Fitting a nanobody to the helical face of a bacterial transcriptional regulator

The site on this bacterial transcriptional regulator posed a problem of mixed chemistry. Its helices presented leucine, isoleucine, valine and phenylalanine side chains among charged residues and loops. A binder had to cover the greasy groups without depriving the polar ones of partners, whether water or protein. Here the binder was a nanobody, a single antibody domain with three binding loops, CDR1 to CDR3. Nothing below rests on measurement; all structures and outcomes were predicted.

Target sequence: MADELFKALADSTRRTILDELAERSGQTLFELCTRLSVKHQLRMSRQAVSQHLAVLEQAGLVESRREGRYKYHDLNVGPLQSITERWISPEETEHKS

Starting nanobody: QVQLQESGGGLVQAGGSLRLSCAASGYTSSANFLGWYRQAPGKEREFVAAINRRGGTYYADSVKGRFTISRDNAKNTVYLQMNSLKPEDTAVYYCAALYFRRGIINFYWGQGTQVTVSS

Structure prediction before any mutation:
């Protein structure tokens, strides 16, 4: 779980997608592609952006919802908040201090 | 502007140990995570270890039990103690800082330090 989260964050394109969703939640694939191209100079195919979104969804950082005939993508900061507020990992209790 | 400077890399024999340091300067007192990634030639950069502001630690499965991450909050410095090193640990190690503030995610990399483990 946490390993997948940190792996998802390693790619600069995925981080840019997260920043866009943090700024404006509820974007369709088309909106994201447009904003990535115009604001960030990232000219990517819809398929490439969709693959990044799938990785972010698997990490729990993006959630999808359908309203009518459109699919919207939302940032889910819960996994990040959970691991930033954890005092000590169960795996590392013996490493203390 | 955040700047990260790694040190401690070098050549070591298999089974040996190294300790990496990363000094963070600039706007760094509020980093949510400090950590390490690595990149071997011809491979994608992969997660190694991270530590949050409250001391919570996270490790990639390939290094659990061998590597220990720690931080000095007063110096805003993160350390990676690498024990029982293997040739497959050979890579450029990058320090990373993650800031999450009001829904904005900022991620910073250092320039990297080479670690070479010979058999």

Residues are numbered sequentially along each chain, not by an antibody scheme. Each step made one mutation in the incumbent, the best nanobody so far, and was judged against it.

The first step was Y58A in CDR2. The tyrosine lay against target residues A2, F6 and I83 and hydrogen-bonded to the I83 backbone. If I had to sum up the prediction for Y58A in a word, it would be worse. The variant could not be placed reliably on the target and was dropped. Alanine has neither ring nor hydroxyl, so lost packing and hydrogen bonding were plausible causes.

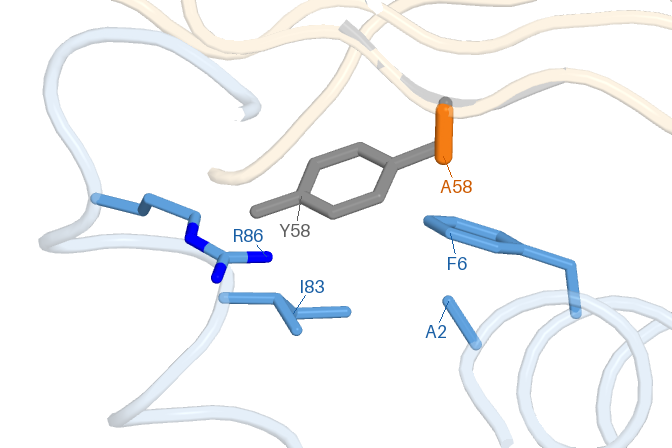
Y58A laid onto the earlier pose, with the old side chain gray, the new one orange, and target residues A2, F6, I83 and R86 blue. Only one of the repeated predictions is pictured each time, with dashes for its possible hydrogen bonds; only those that persist from model to model count as bonds in the text.

Step two, R54L, replaced a CDR2 arginine that touched the target's E85 and W87 and hydrogen-bonded to the E85 backbone. The sequence containing R54L was predicted to bind about as tightly as before. In a shifted pose, leucine retained only the packing on E85, suggesting that arginine's other contacts brought little net benefit. The incumbent stayed.

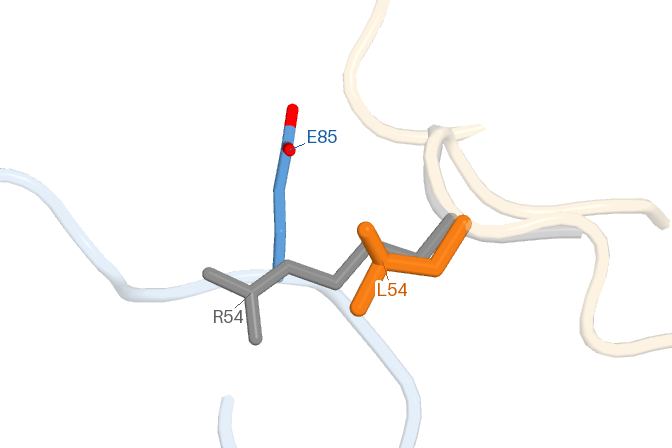
R54L beside target E85, with the old binder laid onto the new pose.

Step three, F33G, removed a CDR1 ring that rested on target F6, I83 and T84. Under F33G, predicted binding was far worse, and no dependable pose emerged. Glycine probably left a hole among these side chains, and may also have loosened the backbone.

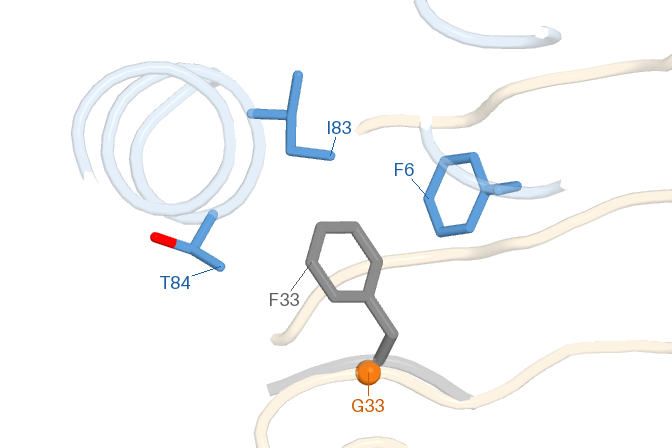
F33G laid onto the earlier pose, with target F6, I83 and T84.

Step four was I105F in CDR3, where isoleucine touched target L18 and L80. In a word, the predicted effect was neutral. Phenylalanine kept both partners and added target L9 and R15, while its backbone hydrogen-bonded to D19. However, the pose moved, separating binder N32 from target T84 and binder F100 from target V77. Gains and losses apparently cancelled, and isoleucine was retained.

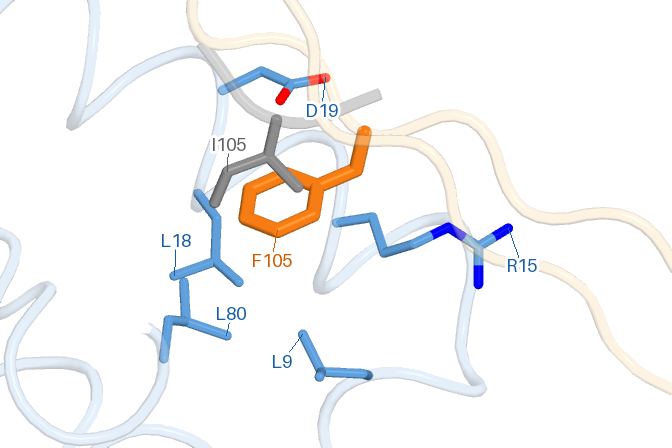
I105F among target L9, R15, L18, D19 and L80.

Step five, F100L, changed a CDR3 phenylalanine lying against target V77 and Q81. The sequence containing F100L was predicted to bind more tightly and became the incumbent. Leucine met target L80 and Q81. Elsewhere, binder N32 traded packing on target T84 for a hydrogen bond, binder I105 exchanged target L18 for V77, and binder W109 reached target R15. The smaller, branched side chain may have let the loop settle more comfortably against the helix.

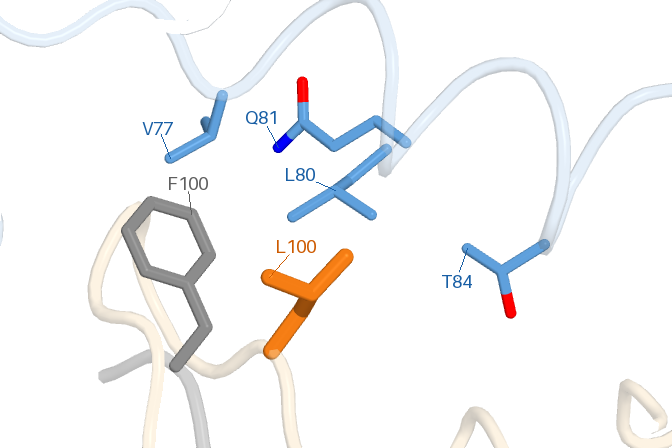
F100L with target V77, L80, Q81 and T84.

Step six, F33Y, added a hydroxyl to the CDR1 ring that contacted target F6, I83 and T84. Under F33Y, computed binding was far worse, with no trustworthy placement of the nanobody. A buried hydroxyl needs both room and a hydrogen-bond partner, and this largely nonpolar spot may have offered neither.

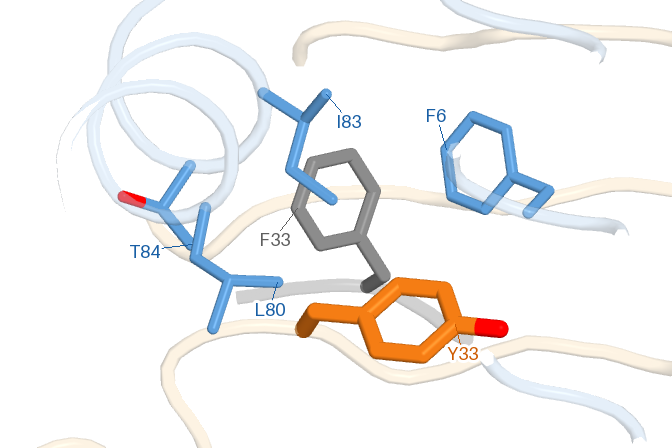
F33Y with target F6, L80, I83 and T84.

Step seven was Y59R, at a CDR2 tyrosine that only grazed target D3. My one-word summary of this prediction would be neutral. Arginine formed a salt bridge with target E91, but the mutation was not kept. Surface ion pairs often barely repay the cost of displacing water, which could have been the case here.

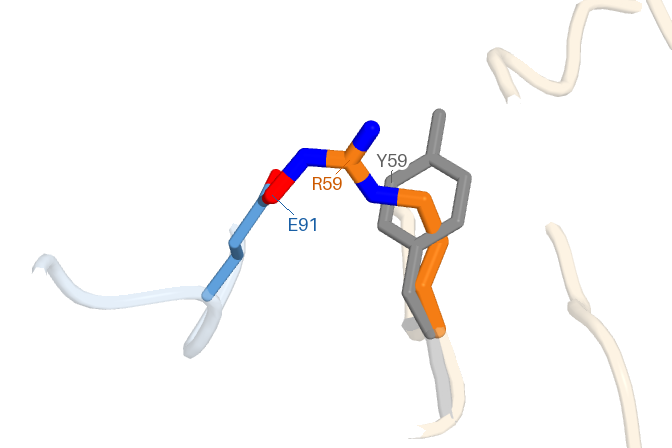
Y59R and target E91, with the old binder laid onto the new pose.

Step eight, G103R, gave a side chain to a CDR3 glycine that brushed target L75 and V77. The sequence containing G103R bound more tightly in the prediction and took over as incumbent. Arginine lay along target A22 and L75 and hydrogen-bonded to the L21 backbone, so both its hydrocarbon stem and its polar tip probably helped. Binder F33 also gained target L80. Meanwhile binder N32 reverted to packing on target T84, and the contacts that binder I105 and W109 had gained in step five disappeared.

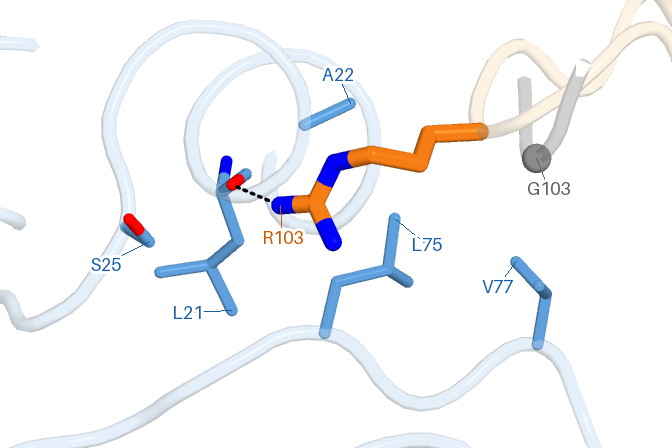
G103R with target L21, A22, S25, L75 and V77.

Step nine was F33P, at the CDR1 ring that now touched target F6, L80, I83 and T84. Under F33P, binding was expected to be far worse, and the model found no convincing pose. Proline restricts the backbone and cannot reach as far as phenylalanine, and either property could have spoiled the fit.

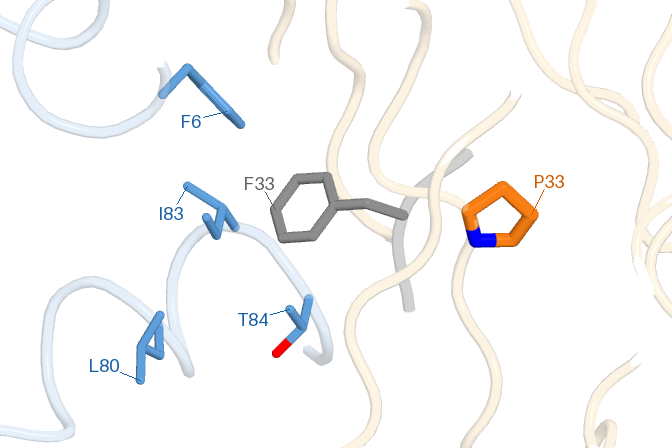
F33P with target F6, L80, I83 and T84.

Step ten, N106T, altered a CDR3 asparagine with no persistent target contact. If I had to put the prediction in a word, it would be better, and N106T joined F100L/G103R in the incumbent. Threonine made no lasting contact either, and binder L98 lost its packing on target L80, so the contacts did not explain the gain. An effect on loop shape was one possibility.

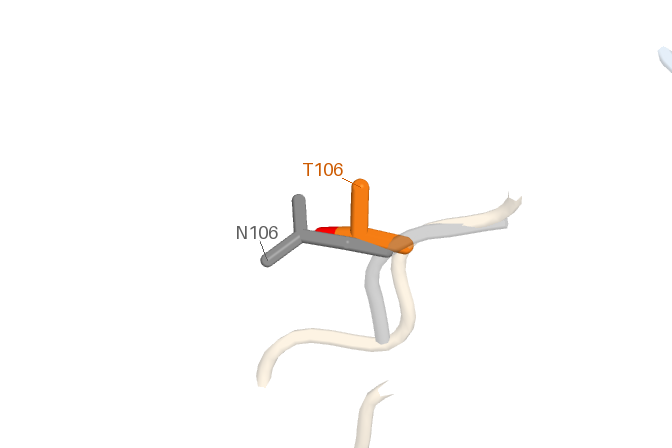
N106T, with no target residue near enough to be drawn.

Step eleven, T106D, replaced that same noncontacting threonine. The sequence containing T106D was predicted to bind far more loosely. Aspartate also found no steady partner, but the pose shifted. Binder F33, L100 and R103 lost their respective links to target L80, V77 and L21, although binder Y37 and W109 gained packing on target F6 and A10. Since the similarly sized asparagine had been tolerated, the negative charge may have disturbed the loop.

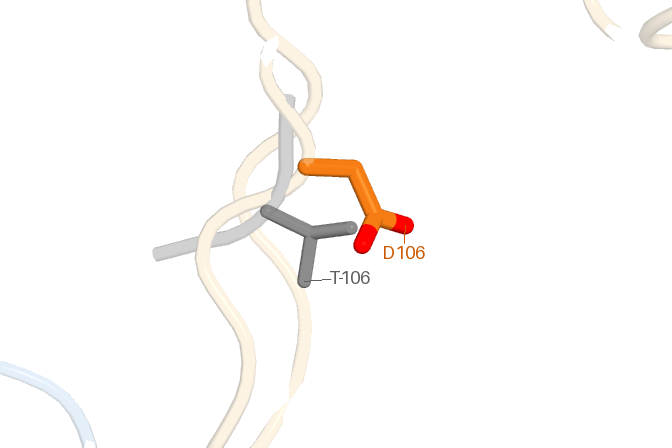
T106D, with no target residue within drawing distance.

Step twelve tried Y58A in the current incumbent, where the tyrosine touched target A2, F6, I83 and S89 and still hydrogen-bonded to the I83 backbone. Under Y58A, predicted binding was essentially unaffected, and the incumbent stood. Alanine touched only F6. Binder R54 gained a salt bridge to target E85, while binder N52 lost its bond to the target's R86 backbone. Perhaps the revised CDR3 made the interface less dependent on this tyrosine than it had been in step one.

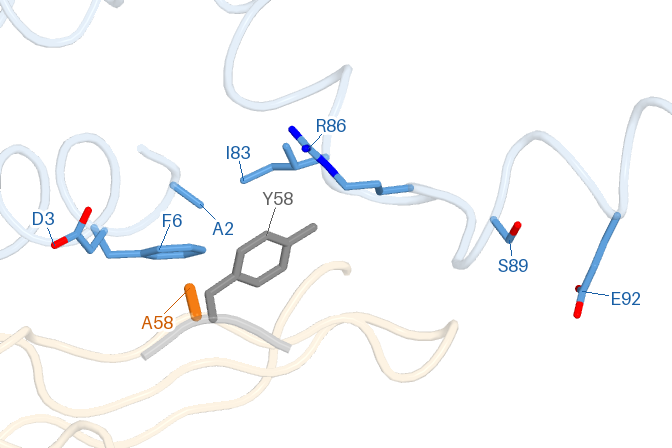
Y58A with target residues including A2, F6, I83, R86 and S89.

Step thirteen was N52W in CDR2. The asparagine hydrogen-bonded to the target backbone at I83 and R86 and rested on T84. Summing up this prediction took two words: far worse. Tryptophan touched target T84, W87 and I88 in a displaced pose, but both hydrogen bonds vanished, and binder N32, F33 and R54 each lost packing. A compact amide seemingly suited this stretch of backbone as a bulky ring could not.

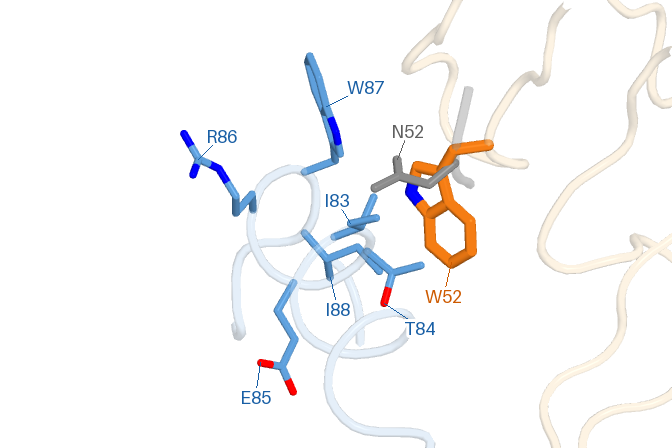
N52W beside target residues I83 through I88.

Step fourteen, R103W, replaced the CDR3 arginine that bonded to the target's L21 backbone and lay on A22 and L75. The sequence containing R103W was modelled as binding far more loosely. Tryptophan touched target A22 and V77 without the hydrogen bond. The pose moved, and binder F33, N52 and L100 lost contacts while Y58 and I105 gained others. Arginine's advantage over glycine was therefore probably a matter of flexible reach and a polar tip, beyond mere size.

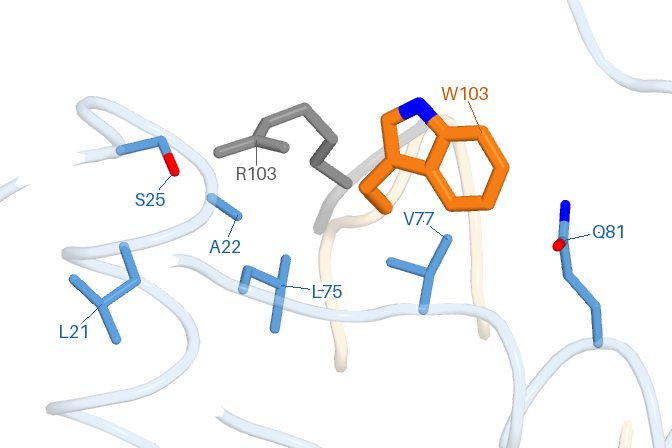
R103W with target L21, A22, S25, L75, V77 and Q81.

Step fifteen, L98F, enlarged a CDR3 leucine in marginal contact with target F6, L9 and L80. Under L98F, computed binding was far worse. The new ring packed against L9 and L80, and binder Y37 gained target F6, but binder F33 lost L80. The added bulk may have crowded F33 out of its preferred position.

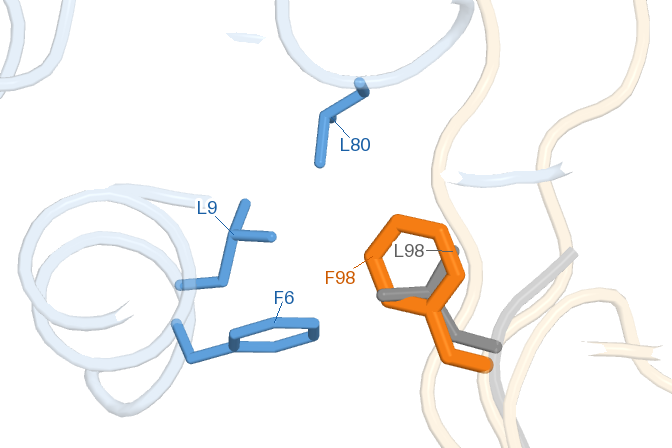
L98F with target F6, L9 and L80.

Step sixteen, L100F, restored the original CDR3 residue where leucine now touched target V77, L80 and Q81. Put briefly, the prediction was far worse. Phenylalanine kept the same partners and binder R54 and R103 gained contacts, yet binder F33 lost target L80 and R103 lost its bond to target L21. As in step five, leucine seemed the better fit, probably because it let other residues seat properly.

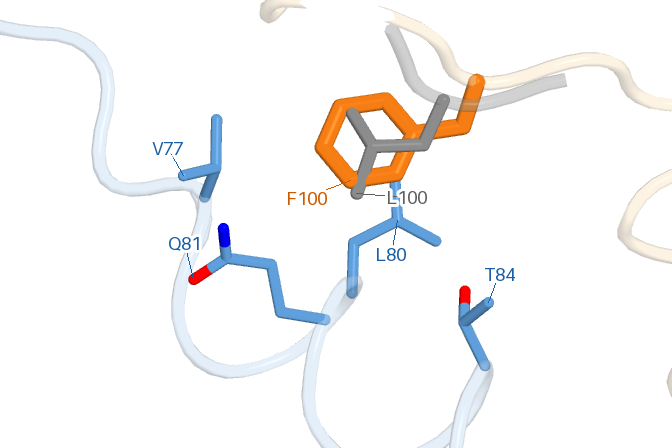
L100F with target V77, L80, Q81 and T84.

Step seventeen, F33W, enlarged the CDR1 ring set among target F6, L80, I83 and T84. The sequence containing F33W was expected to bind far more loosely. Tryptophan held on to F6 alone. Taken with glycine, tyrosine and proline, this suggested a space closely matched to phenylalanine in size and polarity.

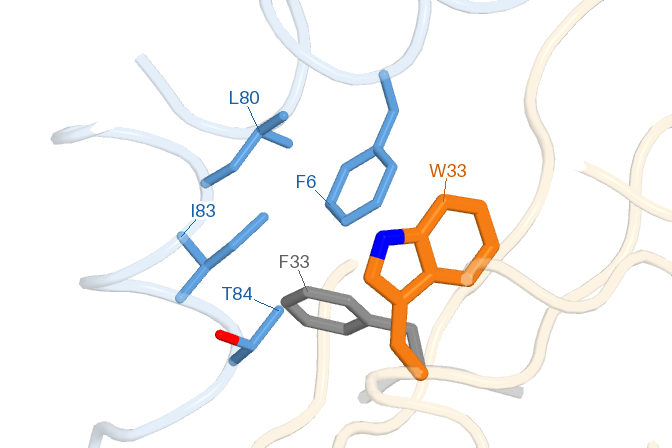
F33W with target F6, L80, I83 and T84.

Step eighteen was R102I, at a CDR3 arginine that skimmed target V77. Under R102I, predicted binding was far worse. Isoleucine had no stable target contact, and the pose shifted. Binder Y37 and I105 gained contacts, but binder F33, N52 and L100 lost their respective links to target L80, R86 and V77. The residue's own contacts did not explain so large a loss; a greasy, branched side chain may have reshaped the loop.

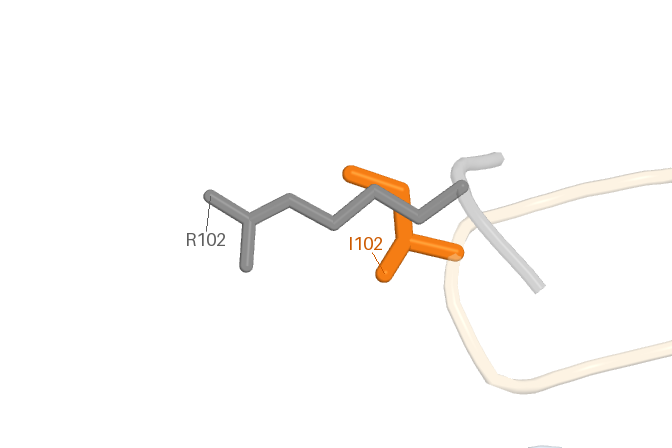
R102I, with no target residue close enough to show.

The best design overall was F100L/G103R/N106T, which had a confidently modelled interface and was predicted to bind far better than the starting nanobody.

Final sequence: QVQLQESGGGLVQAGGSLRLSCAASGYTSSANFLGWYRQAPGKEREFVAAINRRGGTYYADSVKGRFTISRDNAKNTVYLQMNSLKPEDTAVYYCAALYLRRRIITFYWGQGTQVTVSS

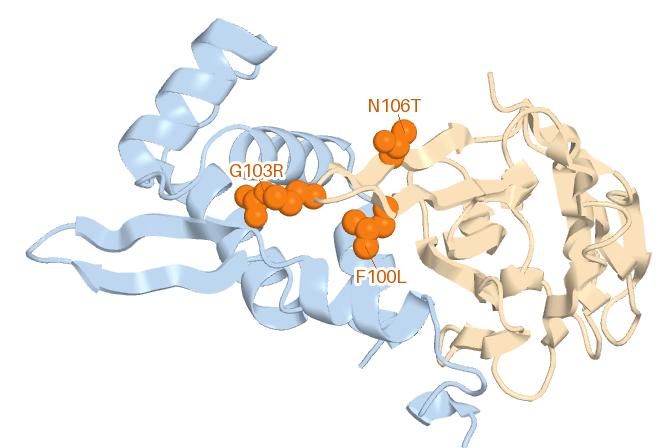
The whole final complex, with the target pale blue, the binder pale orange, and the side chains changed by F100L/G103R/N106T as orange spheres.

For this target, the predictions favored a closely fitted nonpolar center. Binder F33 sat on target F6, L80, I83 and T84, and its contact with L80 was repeatedly missing from variants that fared far worse. In the model, binder Y37, F47, A50 and Y58 also surrounded target F6, while binder I105 and F107 covered target L9, L80 and R15. Of these supporting positions only 58 and 105 were varied, and each tolerated a change in at least one background. Leucine was favored over phenylalanine at binder positions 98 and 100.

Around that center, the predictions favored polar side chains that reached the target backbone, namely a compact asparagine at binder position 52 and a long arginine at 103. They also favored arginine at 102 and threonine at 106, despite little or no direct contact. They disfavored every replacement tried for F33, aromatic bulk at 52, 98, 100 or 103, isoleucine at 102 and aspartate at 106. An extra salt bridge or a wider spread of local contacts was not in itself enough to improve predicted binding.